# Side-chain swaps in a nanobody against a cold shock protein

Our target is a bacterial cold shock domain-containing protein.

Target sequence: MLGTVKFFDERHGYGFITTLGSDVDIFVHFSQIRAKGRKVLVPGQEVSFRLVDGEKGPTAEGVTVIDDLG

Starting nanobody, numbered sequentially: QVQLQESGGGLEQAGDSLRLSCAASGLNDDTDYMGWFRQAPGKEREFVAYIKWSNGSTYYTNSVKGRFTISRDNAKNTVYLQMNSLKPEDTAVYYCARNTRGIATAFEGIYDYWGQGTQVTVSS

The two are predicted to dock like this:
Amino acid sequence: MLGTVKFFDERHGYGFITTLGSDVDIFVHFSQIRAKGRKVLVPGQEVSFRLVDGEKGPTAEGVTVIDDLG
Amino acid sequence: QVQLQESGGGLEQAGDSLRLSCAASGLNDDTDYMGWFRQAPGKEREFVAYIKWSNGSTYYTNSVKGRFTISRDNAKNTVYLQMNSLKPEDTAVYYCARNTRGIATAFEGIYDYWGQGTQVTVSS
Repeated sequence: MLGTVKFFDERHGYGFITTLGSDVDIFVHFSQIRAKGRKVLVPGQEVSFRLVDGEKGPTAEGVTVIDDLG
Repeated sequence: QVQLQESGGGLEQAGDSLRLSCAASGLNDDTDYMGWFRQAPGKEREFVAYIKWSNGSTYYTNSVKGRFTISRDNAKNTVYLQMNSLKPEDTAVYYCARNTRGIATAFEGIYDYWGQGTQVTVSS
């Protein structure tokens, strides 16, 4: 599933992803970020992820920045 | 100081209805979401519902869908939670919350202003 990083709090290690097909923003915890280095996201980055239903609402797993895909 | 004031809590019987109100001030159409959260004794605070202030779009936790309705009155800067078909598991302190960050979410960490809470008790 594709989306754009809307917000990321580096201090607390979480953020939100927005998509064109949803009015609800999607939660991402830093532990779900697949990165070569630091597990952080920057607003405006395009990402791929798996959408799951979490206790805190729609949640992203396996988050990969699309530029990192090549 | 607190900018949000809940009212309307009380003691109800299972199957009854109750309407909560939250008076607010200075809501912004571009960024504000208003939400209801609740905390039962010994449990973590949980999301109930939110409403986007500008257009009235709503989102509910699964356990209240079809029973609870969040609504707003723009002229009064007031948010309501209509609670129908009450169950004992709805017993909690209910908090009104304001999210000024424009993020459409049930995650309480985004909500930056909170009321003092109003108690709702539902007996079987």

Every structure and binding outcome here is a computer prediction, not a measurement.

## T to M at position 105

If we swap T to M at position 105, in the binder's CDR3 loop, the complex is predicted to form far less readily. Threonine rests against the target's F16. The longer methionine may not fit, but the variant has no reliable placement to inspect. The starting design remains the current lead.

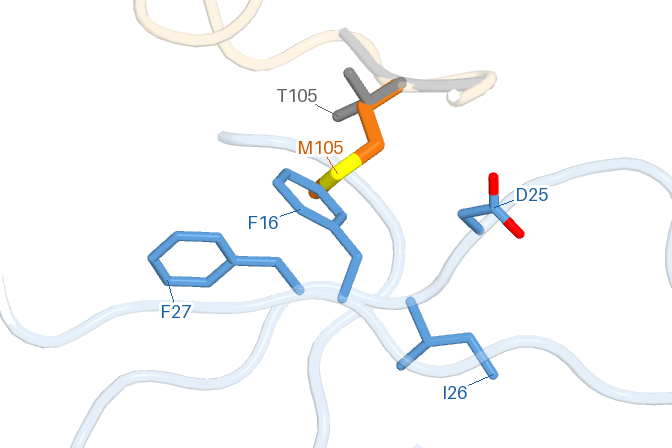
T to M at position 105, overlaid on the earlier pose, with the old side chain gray, the new orange, and target F16, D25, I26 and F27 blue. Dashes in these pictures mark polar contacts in a single prediction; the text counts only contacts that most of the models share.

## Y to F at position 50, A to S at position 106

Next come Y to F at position 50 and A to S at position 106. The predicted verdict: stabilizing for binding. In CDR2, position 50 loses its hydroxyl and settles against the target's hydrophobic V24, which it previously only grazed. Serine adds a hydrogen bond to the backbone of target K56. Either could help, and both enter the current lead.

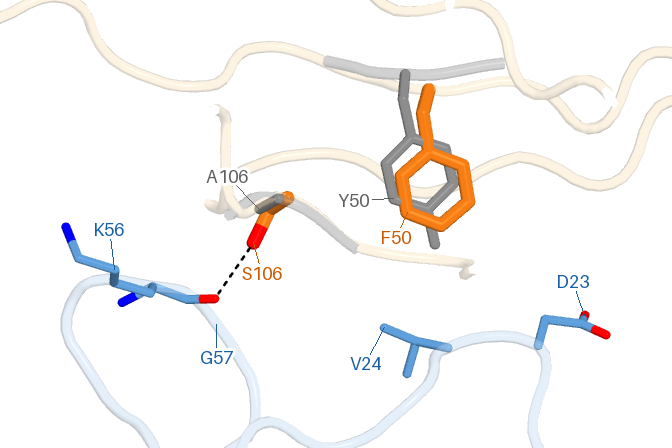
Y to F at position 50 and A to S at position 106, with target D23, V24, K56 and G57.

## A to S at position 104, F to W at position 107

After A to S at position 104 and F to W at position 107, the modelled interface is plausibly about as stable as before. Serine adds hydrogen bonds to target D23 and D25 but gives up alanine's packing against V24. Tryptophan keeps target Y14, F16 and K56 but loses F27, while binder R101 reaches target F7. Gains and losses may cancel, and we keep neither swap.

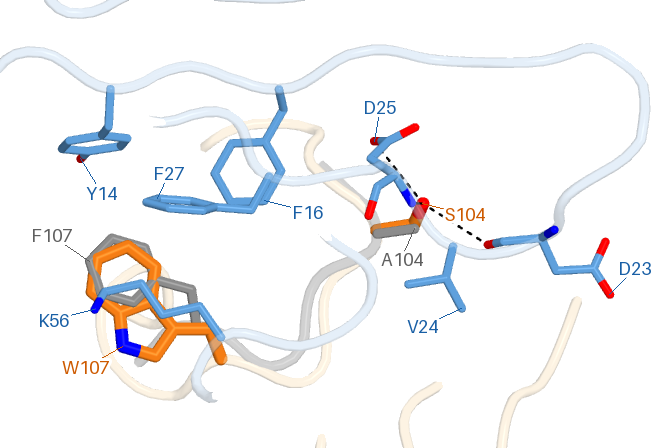
A to S at position 104 and F to W at position 107, with target Y14, F16, V24, D25 and F27.

## S to D at position 57, G to Y at position 102

If the binder takes S to D at position 57 and G to Y at position 102, we expect the complex to form far less readily. No trustworthy pose emerges. Aspartate might repel the target's nearby D23, or tyrosine might distort the loop where glycine's backbone hydrogen-bonds to target K6.

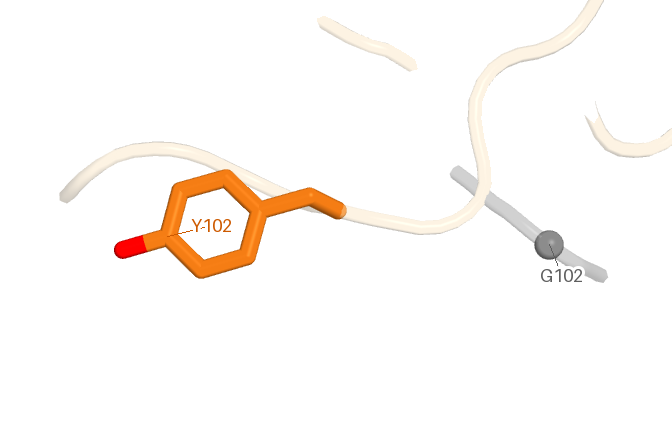
G to Y at position 102, overlaid on the earlier pose, with no target residue near enough to draw.

## F to P at position 107

Now take F to P at position 107. The computed verdict: strongly destabilizing. Phenylalanine lies against the target's aromatic patch of Y14, F16 and F27, along with K56. Proline removes that broad ring and constrains the backbone, which may be why the binder finds no convincing position.

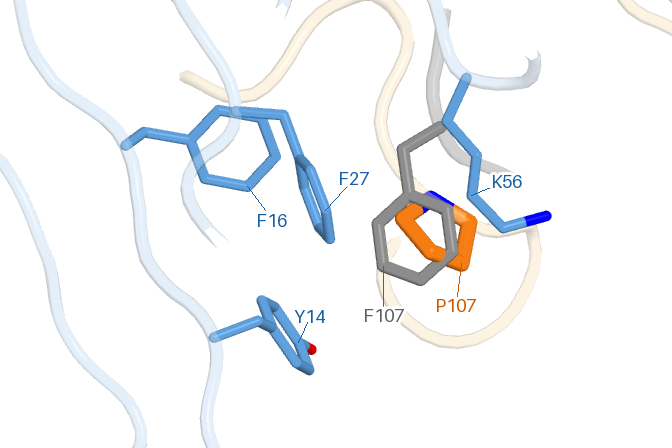
F to P at position 107, overlaid on the earlier pose, with target Y14, F16, F27 and K56.

## I to T at position 103, S to E at position 106

After I to T at position 103 and S to E at position 106, the predicted interface is far less stable, and its geometry uncertain. Isoleucine covers target F7, F16 and D25, and the smaller, polar threonine probably suits those rings poorly. Glutamate, meanwhile, cannot donate serine's hydrogen bond to the target backbone.

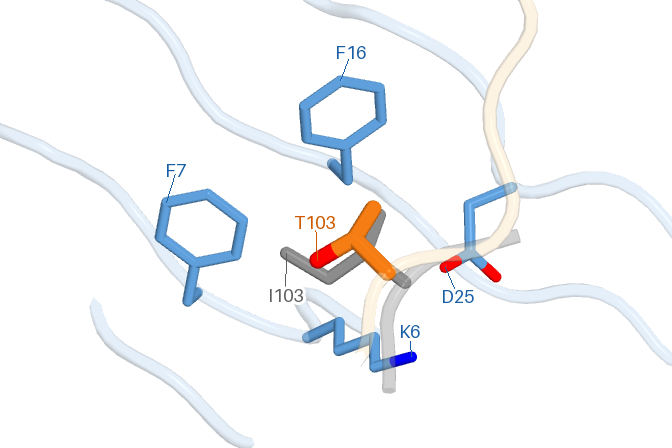
I to T at position 103, with target K6, F7, F16 and D25.

## F to K at position 50, Y to W at position 59

With F to K at position 50 and Y to W at position 59, the complex is predicted to form far less readily. Both original rings lean on target V24. We have no dependable pose, but a charge beside valine could be costly, as could tryptophan's bulk.

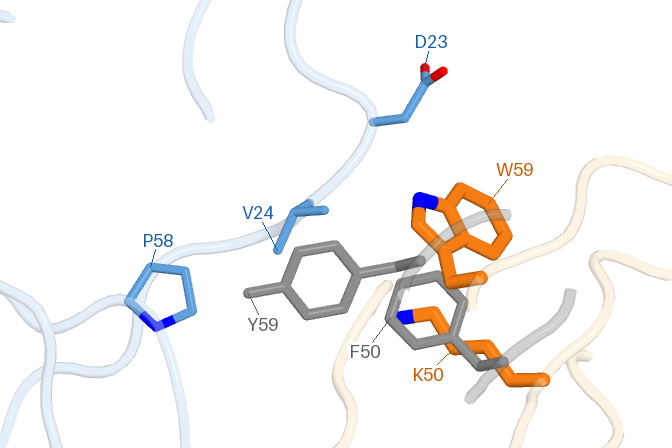
F to K at position 50 and Y to W at position 59, with target D23, V24 and P58.

## I to F at position 103

Here the swap is I to F at position 103, and the predicted verdict is destabilizing. The ring keeps target F7 and F16 and trades D25 for K6, while binder Y59 gains target P58. These contacts don't explain the loss; perhaps isoleucine's branched shape fits better.

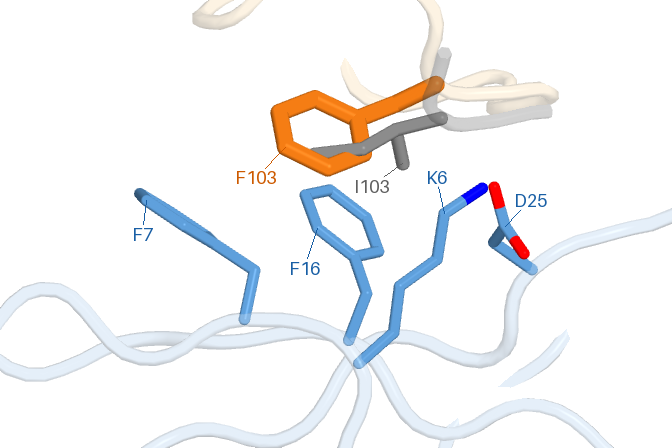
I to F at position 103, with target K6, F7, F16 and D25.

## F to W at position 107

After F to W at position 107 alone, the modelled interface is plausibly more stable. Tryptophan meets the same target residues, Y14, F16, F27 and K56, and its larger ring probably covers them more fully, although binder I103 slips off target D25. This becomes the current lead. Looking back, serine at 104 apparently cancels this benefit.

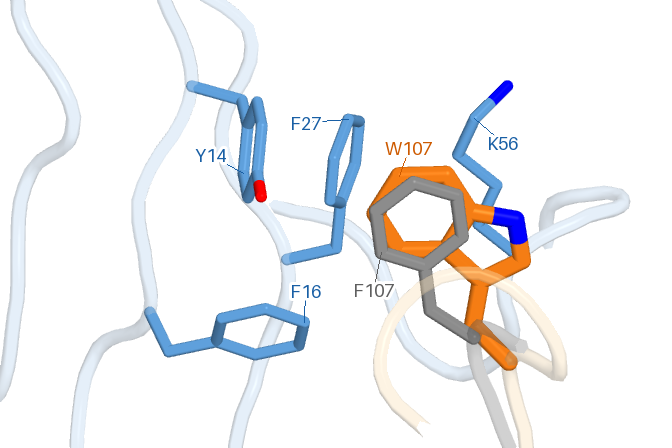
F to W at position 107, with target Y14, F16, F27 and K56.

## G to F at position 102, I to M at position 110

If we swap G to F at position 102 and I to M at position 110, the complex is expected to form far less readily. Its arrangement is unresolved. Replacing glycine may disturb the backbone bond to target K6, or flexible methionine may loosen isoleucine's packing against target Y14 and F16.

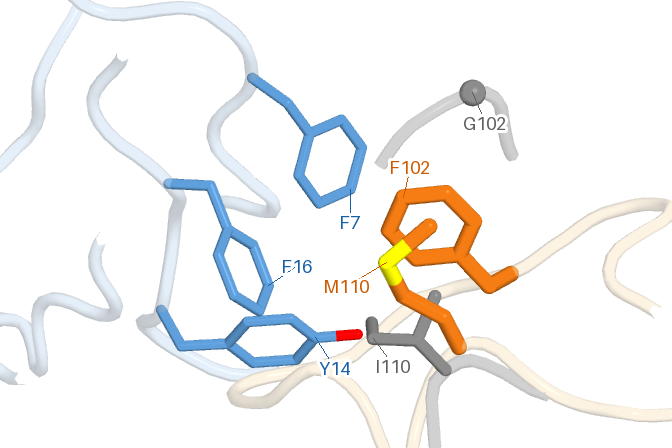
G to F at position 102 and I to M at position 110, overlaid on the earlier pose, with target F7, Y14 and F16.

## Y to T at position 59, T to I at position 105

Consider Y to T at position 59 with T to I at position 105. The computed verdict: strongly destabilizing, with no credible pose. One swap removes a ring from target V24, and the other replaces a small polar group beside target F16. We can't separate their effects.

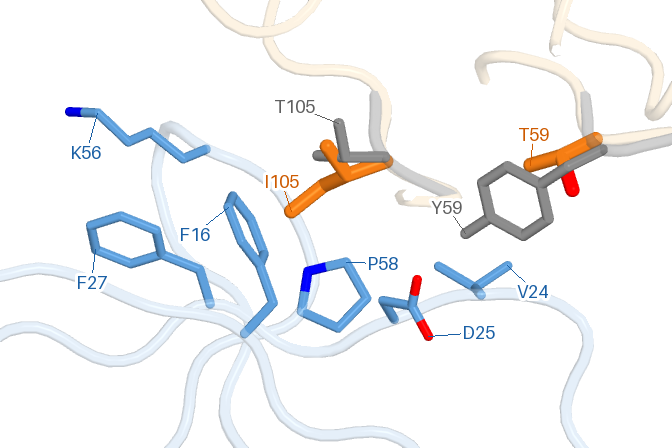
Y to T at position 59 and T to I at position 105, with target F16, V24, D25 and F27.

## G to S at position 102, A to N at position 104

After G to S at position 102 and A to N at position 104, the predicted interface is far less stable. Serine preserves the backbone bond to target K6. Asparagine reaches the backbone of target D23 but loses V24 and some hydrogen bonding to D25. That suggests trouble at 104, though losing glycine may matter too.

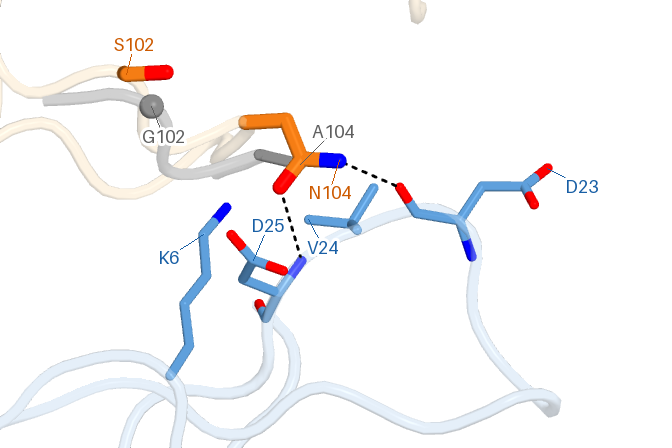
G to S at position 102 and A to N at position 104, with target K6, D23, V24 and D25.

## A to H at position 104, W to Y at position 107

Given A to H at position 104 and W to Y at position 107, we expect the complex to form far less readily. The contacts leave this unexplained: both positions keep their partners, and histidine adds a hydrogen bond to the backbone of target D23. Crowding at 104 or the smaller ring at 107 could be responsible.

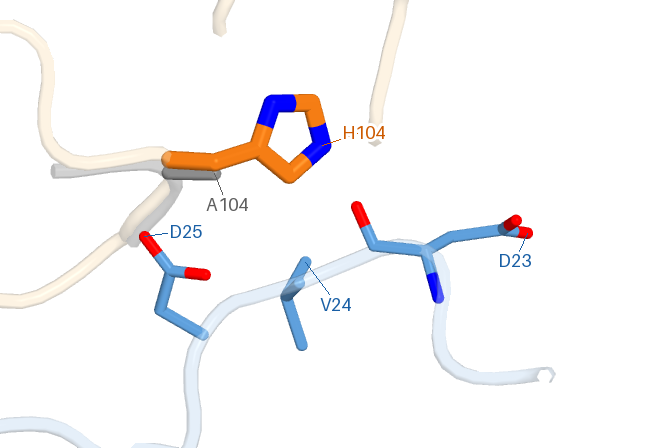
A to H at position 104, with target D23, V24 and D25.

## S to Y at position 106, W to V at position 107

This variant pairs S to Y at position 106 with W to V at position 107. The predicted verdict: roughly neutral. Valine retains only target F16 and F27. But where serine now merely brushes the target, tyrosine lies along K56, G57 and P58 and hydrogen-bonds to P58's backbone, possibly compensating. The current lead stands.

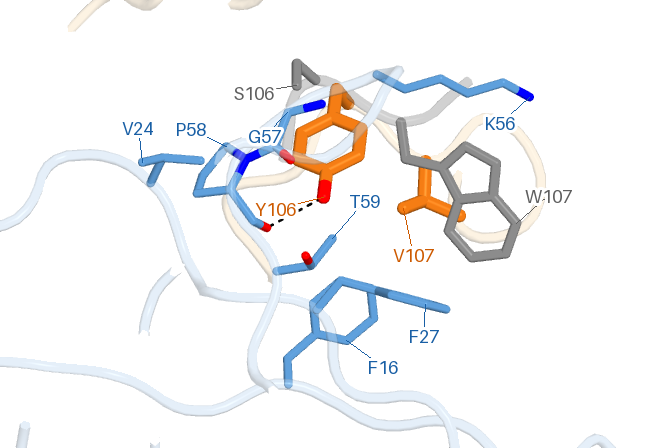
S to Y at position 106 and W to V at position 107, with target F16, F27, K56, G57 and P58.

## S to A at position 57, S to P at position 106

After S to A at position 57 and S to P at position 106, the modelled interface is plausibly more stable. Alanine gives up the hydrogen bond that serine makes to target D23 in the current lead. Proline nestles against target G57 and P58 and may stiffen CDR3. Neither swap is tested alone, and we carry both forward.

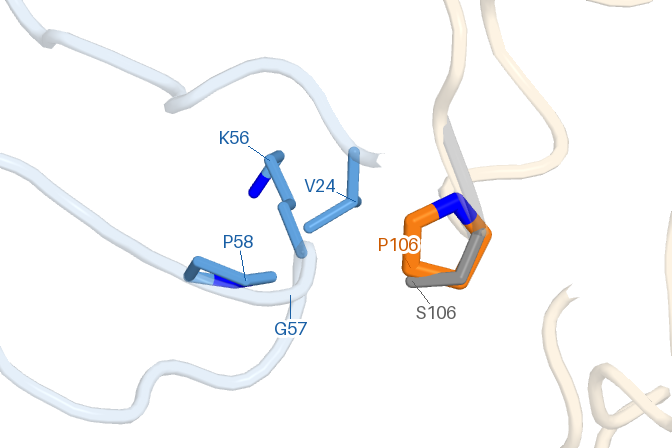
S to P at position 106, with target V24, K56, G57 and P58.

## A to D at position 104

If the binder undergoes A to D at position 104, its complex is predicted to form far less readily. Aspartate keeps the backbone bonds and gains a salt bridge to target K6, but it also sits beside the target's negative D25. That repulsion probably outweighs the gain, so alanine stays.

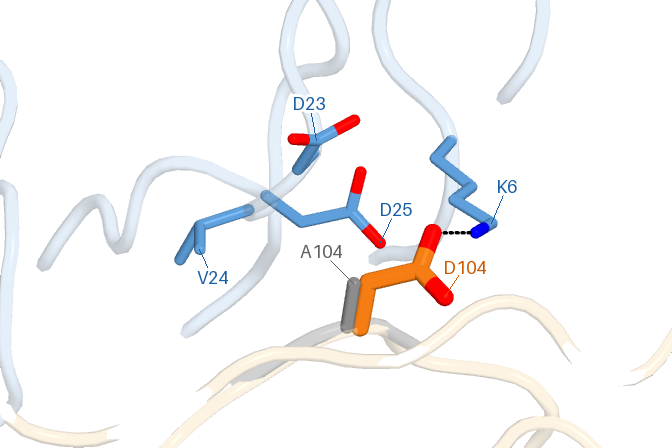
A to D at position 104, with target K6, D23, V24 and D25.

## The swaps together

Our best design carries Y to F at position 50, S to A at position 57, A to P at position 106 (by way of serine) and F to W at position 107. It is predicted to bind far better than the start, with a confidently modelled interface.

Final sequence: QVQLQESGGGLEQAGDSLRLSCAASGLNDDTDYMGWFRQAPGKEREFVAFIKWSNGATYYTNSVKGRFTISRDNAKNTVYLQMNSLKPEDTAVYYCARNTRGIATPWEGIYDYWGQGTQVTVSS

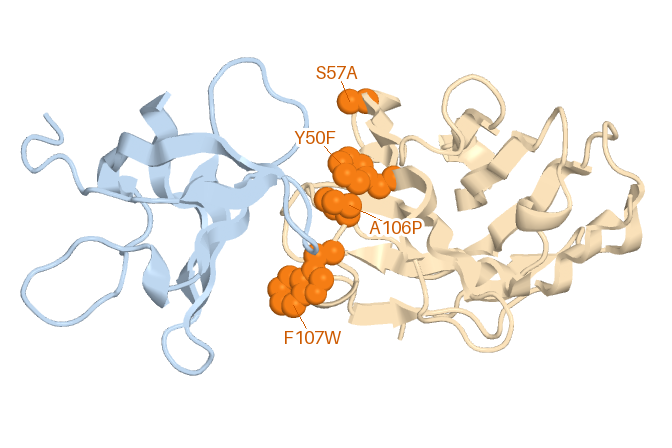
The whole final complex, with the target pale blue, the binder pale orange and side chains that differ from the start as orange spheres.

So what does this target want? The predictions favor a CDR3 that covers its aromatic face. That means tryptophan at 107 over target Y14, F16, F27 and K56, isoleucine at 103 against target F7 and F16, and binder T105 and I110 against that same F16. They favor small residues, glycine at 102 and alanine at 104, where the binder's backbone hydrogen-bonds to target K6 and D25.

Around that core, they favor proline at 106 against target G57 and P58, alanine at 57, and aromatic rings at 50 and 59 near target V24, though this evidence comes from paired swaps.

They disfavor methionine at 105, proline at 107, phenylalanine at 103 and negative charge at 104. Every variant that enlarges 102 or 104 also fails to improve predicted binding, even when it adds hydrogen bonds.